Q: The target is a bacterial MmcQ/YjbR family DNA-binding protein, with this sequence: MADTSQRERITQYIQDTYGTQAEYLWADSPGNAIFRHSASKKWYAALMCVLPEKLGLTGEEALDVMDIKCSTIMIGSLLSTKGFLPAYHMNKNHWISIVLDNSVSDDQIIPLLELSYDCVAPKRRKKSSQPVKA

The starting nanobody, numbered sequentially along its chain, is: QVQLQESGGGLEQPGGSLRLSCATSGVTSNFQLLGWYRQAPGKQRELVATFVLVDIPQYADFVEGRFTISRDNAKNTVYLQMNGLRPEDTAVYYCHALRFYRSSRRFEEYWGQGTQVTVSS

Backbone model:
């Protein structure tokens, strides 16, 4: 089996788990994709290919980067850890960037991605919630 | 109403060890973050170690393998085992938890009162 990139694995996870497809909203940036929650229509992830200098890093080769929605408090806890950066392009108070070079494992990324998805899900209405039918 | 209570701080010599404990009034698996920060005099509070989403430990770079975060779910307690202590580890150590409430889509942050760790020079 050929090795797949971390970007490809995470993209496949998103499609398999949430059933959402990448949306390519910028003609001049055709590799940049976003994923939105189907019910709320809010974005929960973006995948981009970014030159290291735009991330404050050294190097010549573009990096795969995923932005996810993240609380300001969790951002503060994560930024001290390798592979997490202040959000590229997105609001740095509510988003964080993850470099998809395997420095952050899939097992670490997936729960953070799932929390981002939950953060943009529609609020549960207590009065409208009903027991599941038997 | 999550409450956090630290214990286990004290005075140590360089190279020594301490184990910090944080008892929580909540179920530890409900926290998106559960771990430890520290604050030295005149410095800002900084992350030491935390569990992210229950079972994924994250450590600040300065830990350099010297500290280990762990938990005991039966006691709703998180621990920080601190080995190879250095004078620059001197600080008040705070237990910290973050909980996401799905119905309101709101995060709530909880802090303990802190426990002093002092490493003599």
């Amino acid at each position: 089996m050929a090795d797949t990139s971390q970007r490809e694995r995470i993209t496949q996870y998103i499609q398999d788990t949430y059933g959402t497809q990448a949306e390519y909203l910028w003609a001049d940036s055709p590799g940049n994709a976003i994923f939105r929650h189907s019910a709320s229509k809010k974005w929960y992830a973006a995948l981009m290919c970014v030159l290291p200098e735009k991330l404050g890093l050294t190097g010549e080769e573009a990096l795969d980067v995923m932005d996810i929605k993240c609380s300001t408090i969790m951002i503060g806890s994560l930024l001290s850890t390798k592979g997490f950066l202040p959000a590229y392009h997105m609001n740095k108070n509510h988003w964080i960037s993850i470099v998809l070079d395997n420095s952050v494992s899939d097992d670490q990324i997936i729960p953070l991605l799932e929390l981002s998805y939950d953060c943009v899900a529609p609020k549960r209405r207590k009065k409208s919630s009903q027991p599941v039918k038997a | 109403q999550v409450q956090l209570q630290e214990s286990g701080g004290g005075l140590e010599q360089p190279g020594g060890s301490l184990r910090l404990s944080c008892a929580t009034s909540g179920v530890t698996s409900n926290f998106q973050l559960l771990g430890w920060y520290r604050q030295a005099p005149g410095k800002q509070r900084e992350l030491v170690a935390t569990f992210v989403l229950v079972d994924i430990p994250q450590y600040a770079d300065f830990v350099e393998g010297r500290f280990t975060i762990s938990r005991d779910n039966a006691k709703n307690t998180v621990y920080l085992q601190m080995n190879g202590l250095r004078p620059e580890d001197t600080a008040v150590y705070y237990c910290h938890a973050l909980r996401f409430y799905r119905s309101s889509r709101r995060f709530e942050e909880y802090w303990g009162q802190g426990t002093q760790v002092t490493v003599s020079s």

A: All structures and binding effects here come from computation, with no experimental measurements behind them.

Q: What does changing the nanobody's Ser104 to Thr do?

A: Predicted affinity is essentially unchanged, so the starting design remains the parent sequence. Either side chain at this CDR3 position only grazes the target's Lys123. Elsewhere, framework Leu47 loses contact with the target's Ser77.

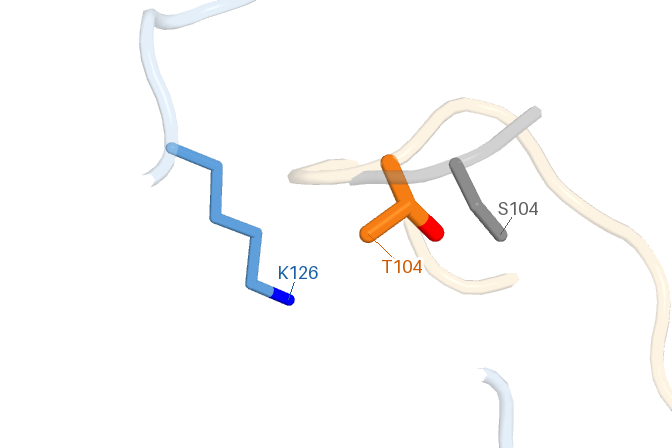
Ser104 to Thr is shown near the target's Lys126, with the old side chain gray, the new one orange and target residues blue. Throughout, dashed lines are the polar contacts of just the one model drawn; a bond that most other predictions lack is treated as absent in the text.

Q: What about Arg105 to Trp, next door in CDR3?

A: This is predicted to diminish binding sharply. Arginine lies against the target's Lys123 and hydrogen-bonds to the backbone of Ala121, despite the nearby positive charges of Lys42 and Lys123. The tryptophan variant cannot be placed reliably on the target, perhaps because the rigid ring is too bulky here.

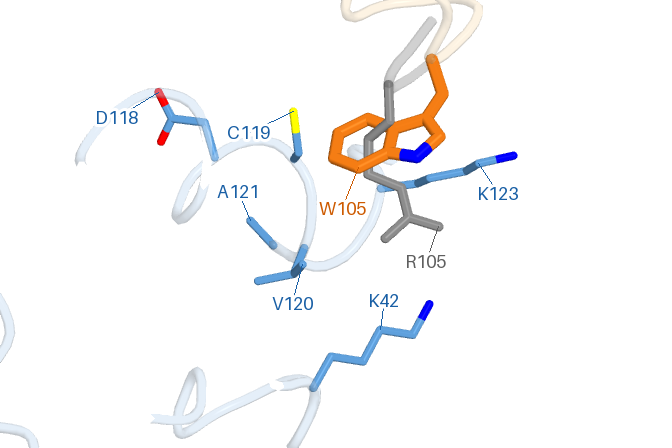
Arg105 to Trp is overlaid on the parent's pose, near the target's Lys42, Ala121 and Lys123.

Q: And Phe107 to Tyr, in the same loop?

A: The variant ranks about level with the parent sequence and is not kept. Phenylalanine rests against the target's Ser71, Leu115 and Cys119. Tyrosine keeps Ser71 and trades the others for Met74, apparently an even exchange.

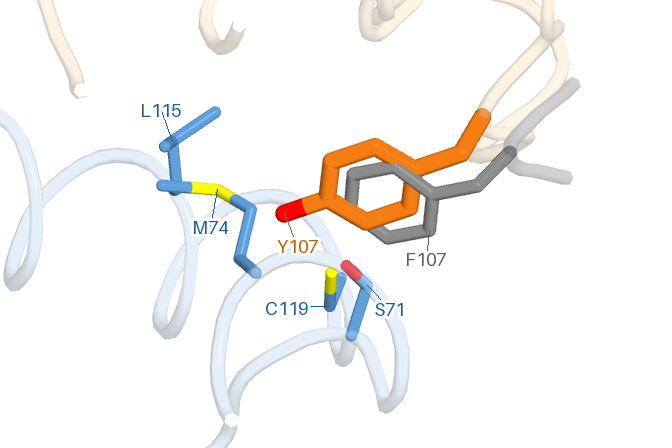
Phe107 to Tyr is shown with the target's Ser71, Met74, Leu115 and Cys119.

Q: How does Gln58 to Val fare in CDR2?

A: Predicted affinity increases greatly, and this variant becomes the parent sequence. Glutamine touches and hydrogen-bonds to the target's Thr81. Valine instead sits against the target's Ser77, which the nanobody's Leu47 no longer touches. A compact nonpolar group may suit this helix surface better than a flexible amide, whose hydrogen bond must compete with water.

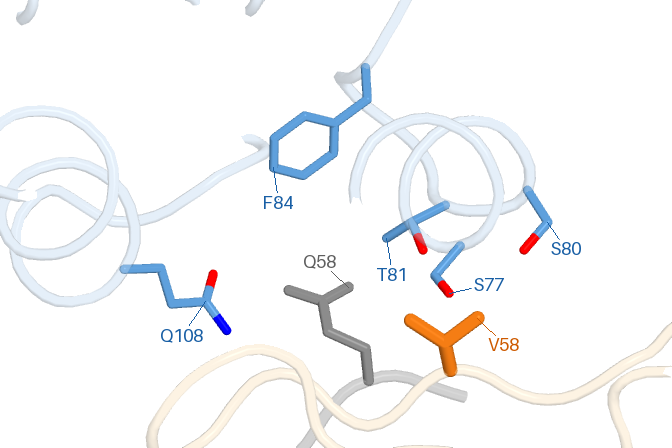
Gln58 to Val is shown with the target's Ser77, Ser80 and Thr81.

Q: What happens with Ser104 to Thr now that Val58 is present?

A: Again, predicted binding hardly moves, and serine stays. Both residues merely brush the target's Lys123, so the extra methyl group seems to have little to work with.

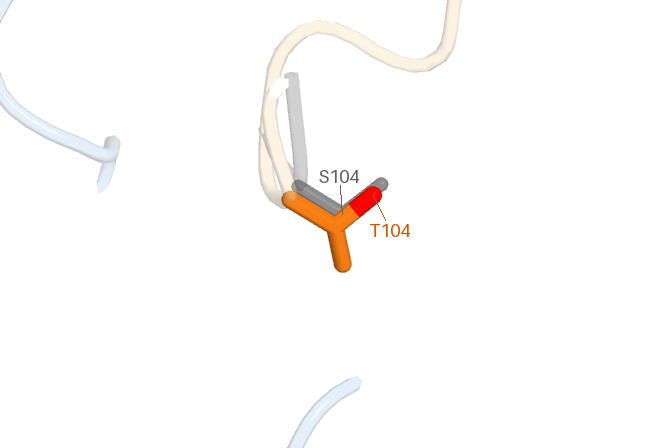
Ser104 to Thr is shown with no target residue close enough to draw.

Q: What is the effect of Leu53 to Lys in CDR2?

A: The variant ranks far lower. Leucine nestles against the target's Pro111 and Leu112, whereas lysine retains only Pro111. Placing a charge on this hydrophobic patch is probably costly. The nanobody's Tyr37 gains a hydrogen bond to the target's Ser77 and Leu47 returns to that serine, but these do not compensate.

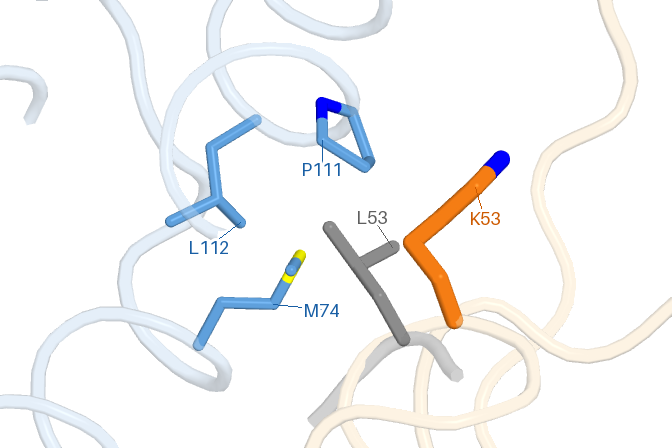
Leu53 to Lys is shown with the target's Met74, Pro111 and Leu112.

Q: Back in CDR3, what does Arg105 to Gly do?

A: Predicted affinity holds steady, and the parent sequence keeps arginine. Glycine gives up the hydrogen bond to the target's Ala121 and scarcely reaches Lys123, but it also ends the repulsion from Lys42 and Lys123. These effects may cancel. Since the side chain is dispensable, tryptophan's problem more likely comes from added bulk than from losing arginine.

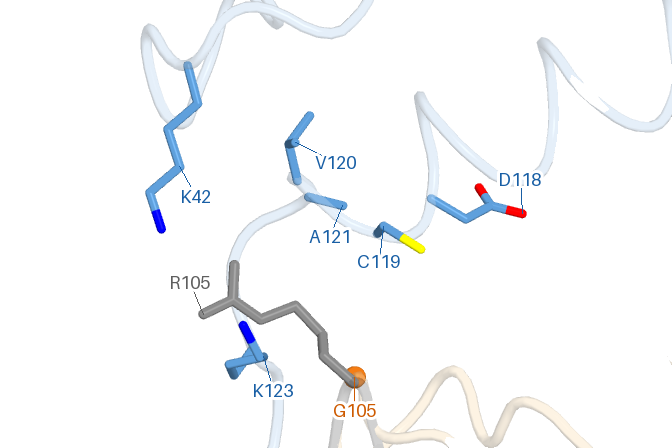
Arg105 to Gly is shown near the target's Lys42, Ala121 and Lys123.

Q: And Phe100 to Lys, also in CDR3?

A: Predicted affinity decreases steeply. The phenyl ring covers the target's Leu115, Asp118 and Cys119, and the lysine variant has no dependable modelled arrangement. Lysine could in principle pair with Asp118, but the broad nonpolar ring appears to matter more.

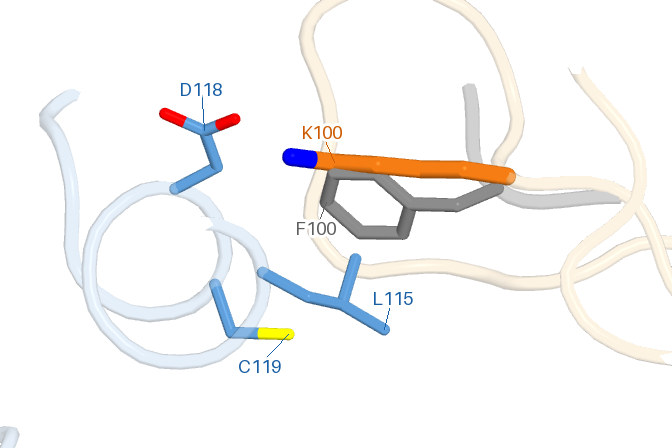
Phe100 to Lys is overlaid on the parent's pose, with the target's Leu115, Asp118 and Cys119.

Q: How about Leu33 to Gln in CDR1?

A: This substitution is predicted to boost binding, and it joins Val58 in the parent sequence. Leucine contacts the target's Ile73 and Met74, while glutamine hydrogen-bonds to Ser77 instead. The nanobody's Leu47 also settles back against that serine. An amide long enough to reach the hydroxyl seems worth more here than leucine's hydrophobic contact.

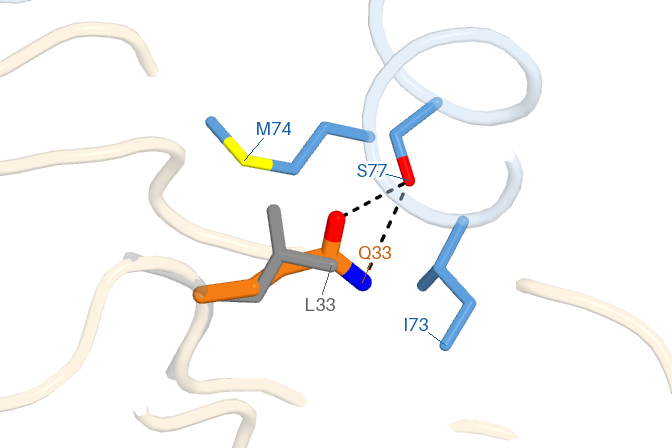
Leu33 to Gln is shown with the target's Ile73, Met74 and Ser77.

Q: What follows from Arg102 to Tyr in CDR3?

A: The variant ranks much lower. Arginine forms a salt bridge with the target's Asp118 and lies against Arg124, despite their like charges. Tyrosine touches Asp118 but cannot form the salt bridge. The nanobody's Ser103 also loses its backbone hydrogen bond with the target's Arg124, and Arg105 moves away from the target's Lys42. This suggests that Arg102 helps hold the loop in place.

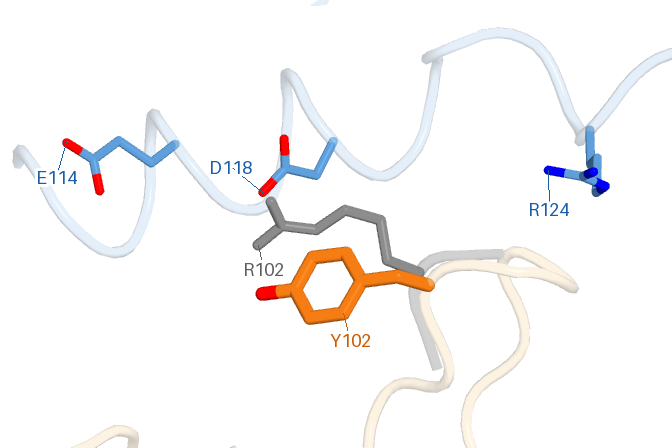
Arg102 to Tyr is shown with the target's Glu114, Asp118 and Arg124.

Q: What about Glu109 to Thr, further along that loop?

A: It is predicted to diminish binding substantially. Glutamate lies along the target's Ile73, which the shorter threonine hardly reaches. Lost packing may contribute, but that contact alone does not readily explain so large a drop.

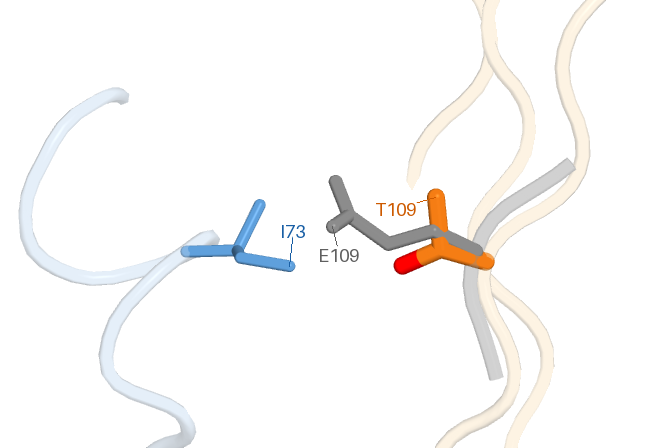
Glu109 to Thr is shown with the target's Ile73.

Q: How does Ile56 to Ser compare in CDR2?

A: It ranks about the same, and isoleucine is retained. Serine loses most of isoleucine's contact with the target's Gln108, and the nanobody's Val58 slips off the target's Ser77. Neither contact appears essential in this setting.

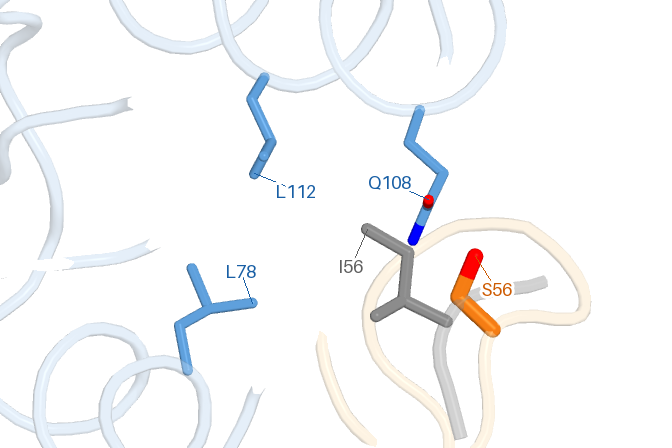
Ile56 to Ser is shown with the target's Leu78, Gln108 and Leu112.

Q: Returning to CDR1, what does Gln33 to Thr do?

A: Predicted affinity decreases, so glutamine stays. Threonine loses the hydrogen bond to the target's Ser77 and only skims Met74, while the nanobody's Leu47 also leaves Ser77. It is probably too short to supply either glutamine's hydrogen bond or leucine's packing.

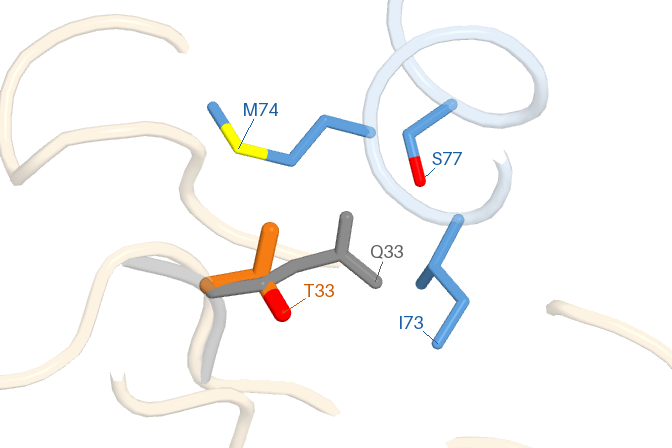
Gln33 to Thr is shown with the target's Ile73, Met74 and Ser77.

Q: And Ser103 to His in CDR3?

A: There is no appreciable change in predicted binding, and serine remains. Its backbone hydrogen-bonds to the backbone of the target's Arg124. Histidine also bonds to that backbone and leans against Arg124 and Arg125, but extra contact with these long, flexible side chains seems to add little.

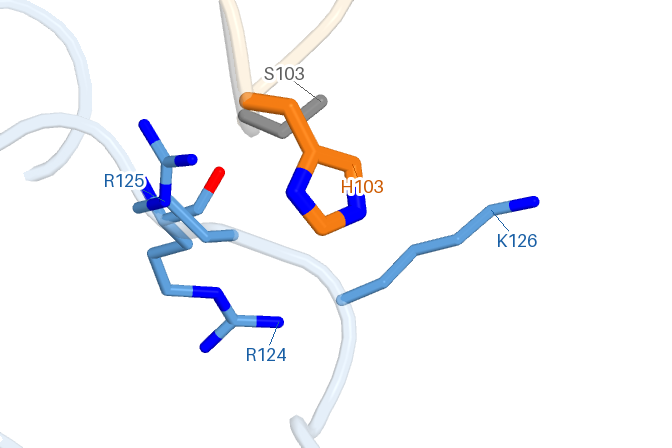
Ser103 to His is shown with the target's Arg124, Arg125 and Lys126.

Q: What is the result of Thr50 to Glu in CDR2?

A: The variant ranks far below the parent sequence. Threonine is only just in reach of the target's Ser77, whereas glutamate hydrogen-bonds to it. The nanobody's Gln33 gains contact with the target's Met74, and Leu47 loses Ser77. Partly burying a carboxylate may cost more than the new bond returns.

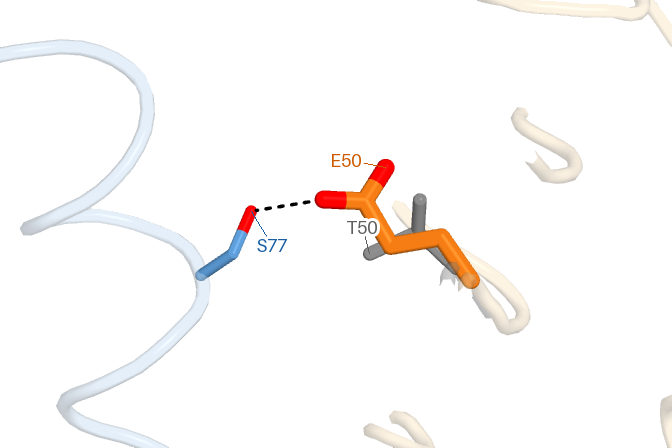
Thr50 to Glu is shown with the target's Ser77.

Q: What about Asp55 to Val, in the same loop?

A: Predicted affinity increases, and the substitution is carried into the parent sequence. Aspartate makes only glancing contact with the target's Gln108. Valine rests against it and hydrogen-bonds to it through its own backbone, while the nanobody's Ile56 gains contact with the target's Leu112. Removing a negative charge near the target's Asp107 may let the loop sit closer.

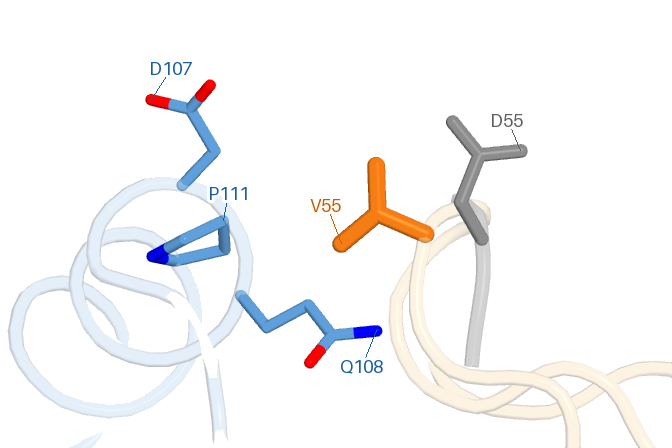
Asp55 to Val is shown with the target's Asp107, Gln108 and Pro111.

Q: And its CDR2 neighbor, Val54 to Asn?

A: The ranking barely shifts, and valine stays. Neither residue makes lasting contact with the target, which probably explains the indifference.

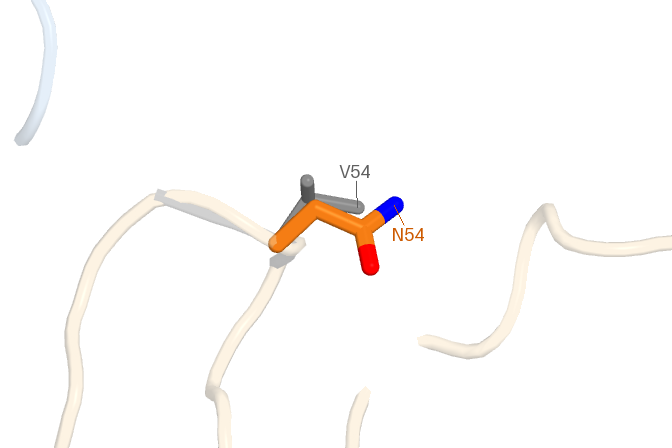
Val54 to Asn is shown with no target residue near enough to draw.

Q: Which design ranks highest overall?

A: The one combining Gln58 to Val, Leu33 to Gln and Asp55 to Val. It ranks far higher than the starting design, and its interface is predicted with confidence.

Its sequence is: QVQLQESGGGLEQPGGSLRLSCATSGVTSNFQQLGWYRQAPGKQRELVATFVLVVIPVYADFVEGRFTISRDNAKNTVYLQMNGLRPEDTAVYYCHALRFYRSSRRFEEYWGQGTQVTVSS

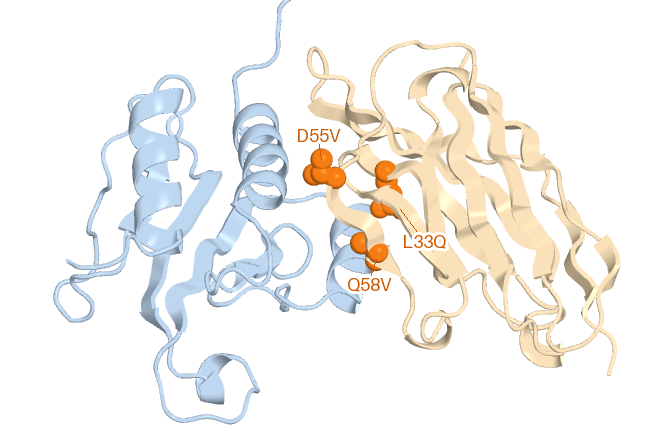
The whole final complex is shown with the target pale blue, the nanobody pale orange and the side chains that differ from the start as orange spheres.

Q: What does this target want from a binder?

A: The predictions favor hydrophobic cover for its helices. The nanobody's Leu53 meets the target's Met74, Pro111 and Leu112, and Phe100 covers Leu115, Asp118 and Cys119. Nearby, nanobody position 107 accepts phenylalanine or tyrosine. Compact, nonpolar valines are favored at 55, against the target's Gln108, and at 58, against its Ser77.

Polar groups are favored in particular places: glutamine at 33 to reach the target's Ser77, arginine at 102 beside its Asp118, and glutamate rather than threonine at 109 along its Ile73. Nanobody positions 54, 56, 103 and 104 tolerate the substitutions tried, and 105 tolerates glycine.

The predictions argue against lysine at 53 or 100, glutamate at 50, tyrosine at 102, tryptophan at 105 and a short threonine at 33. A new hydrogen bond is not enough on its own, since the side chain that makes it must also suit its surroundings in size and charge.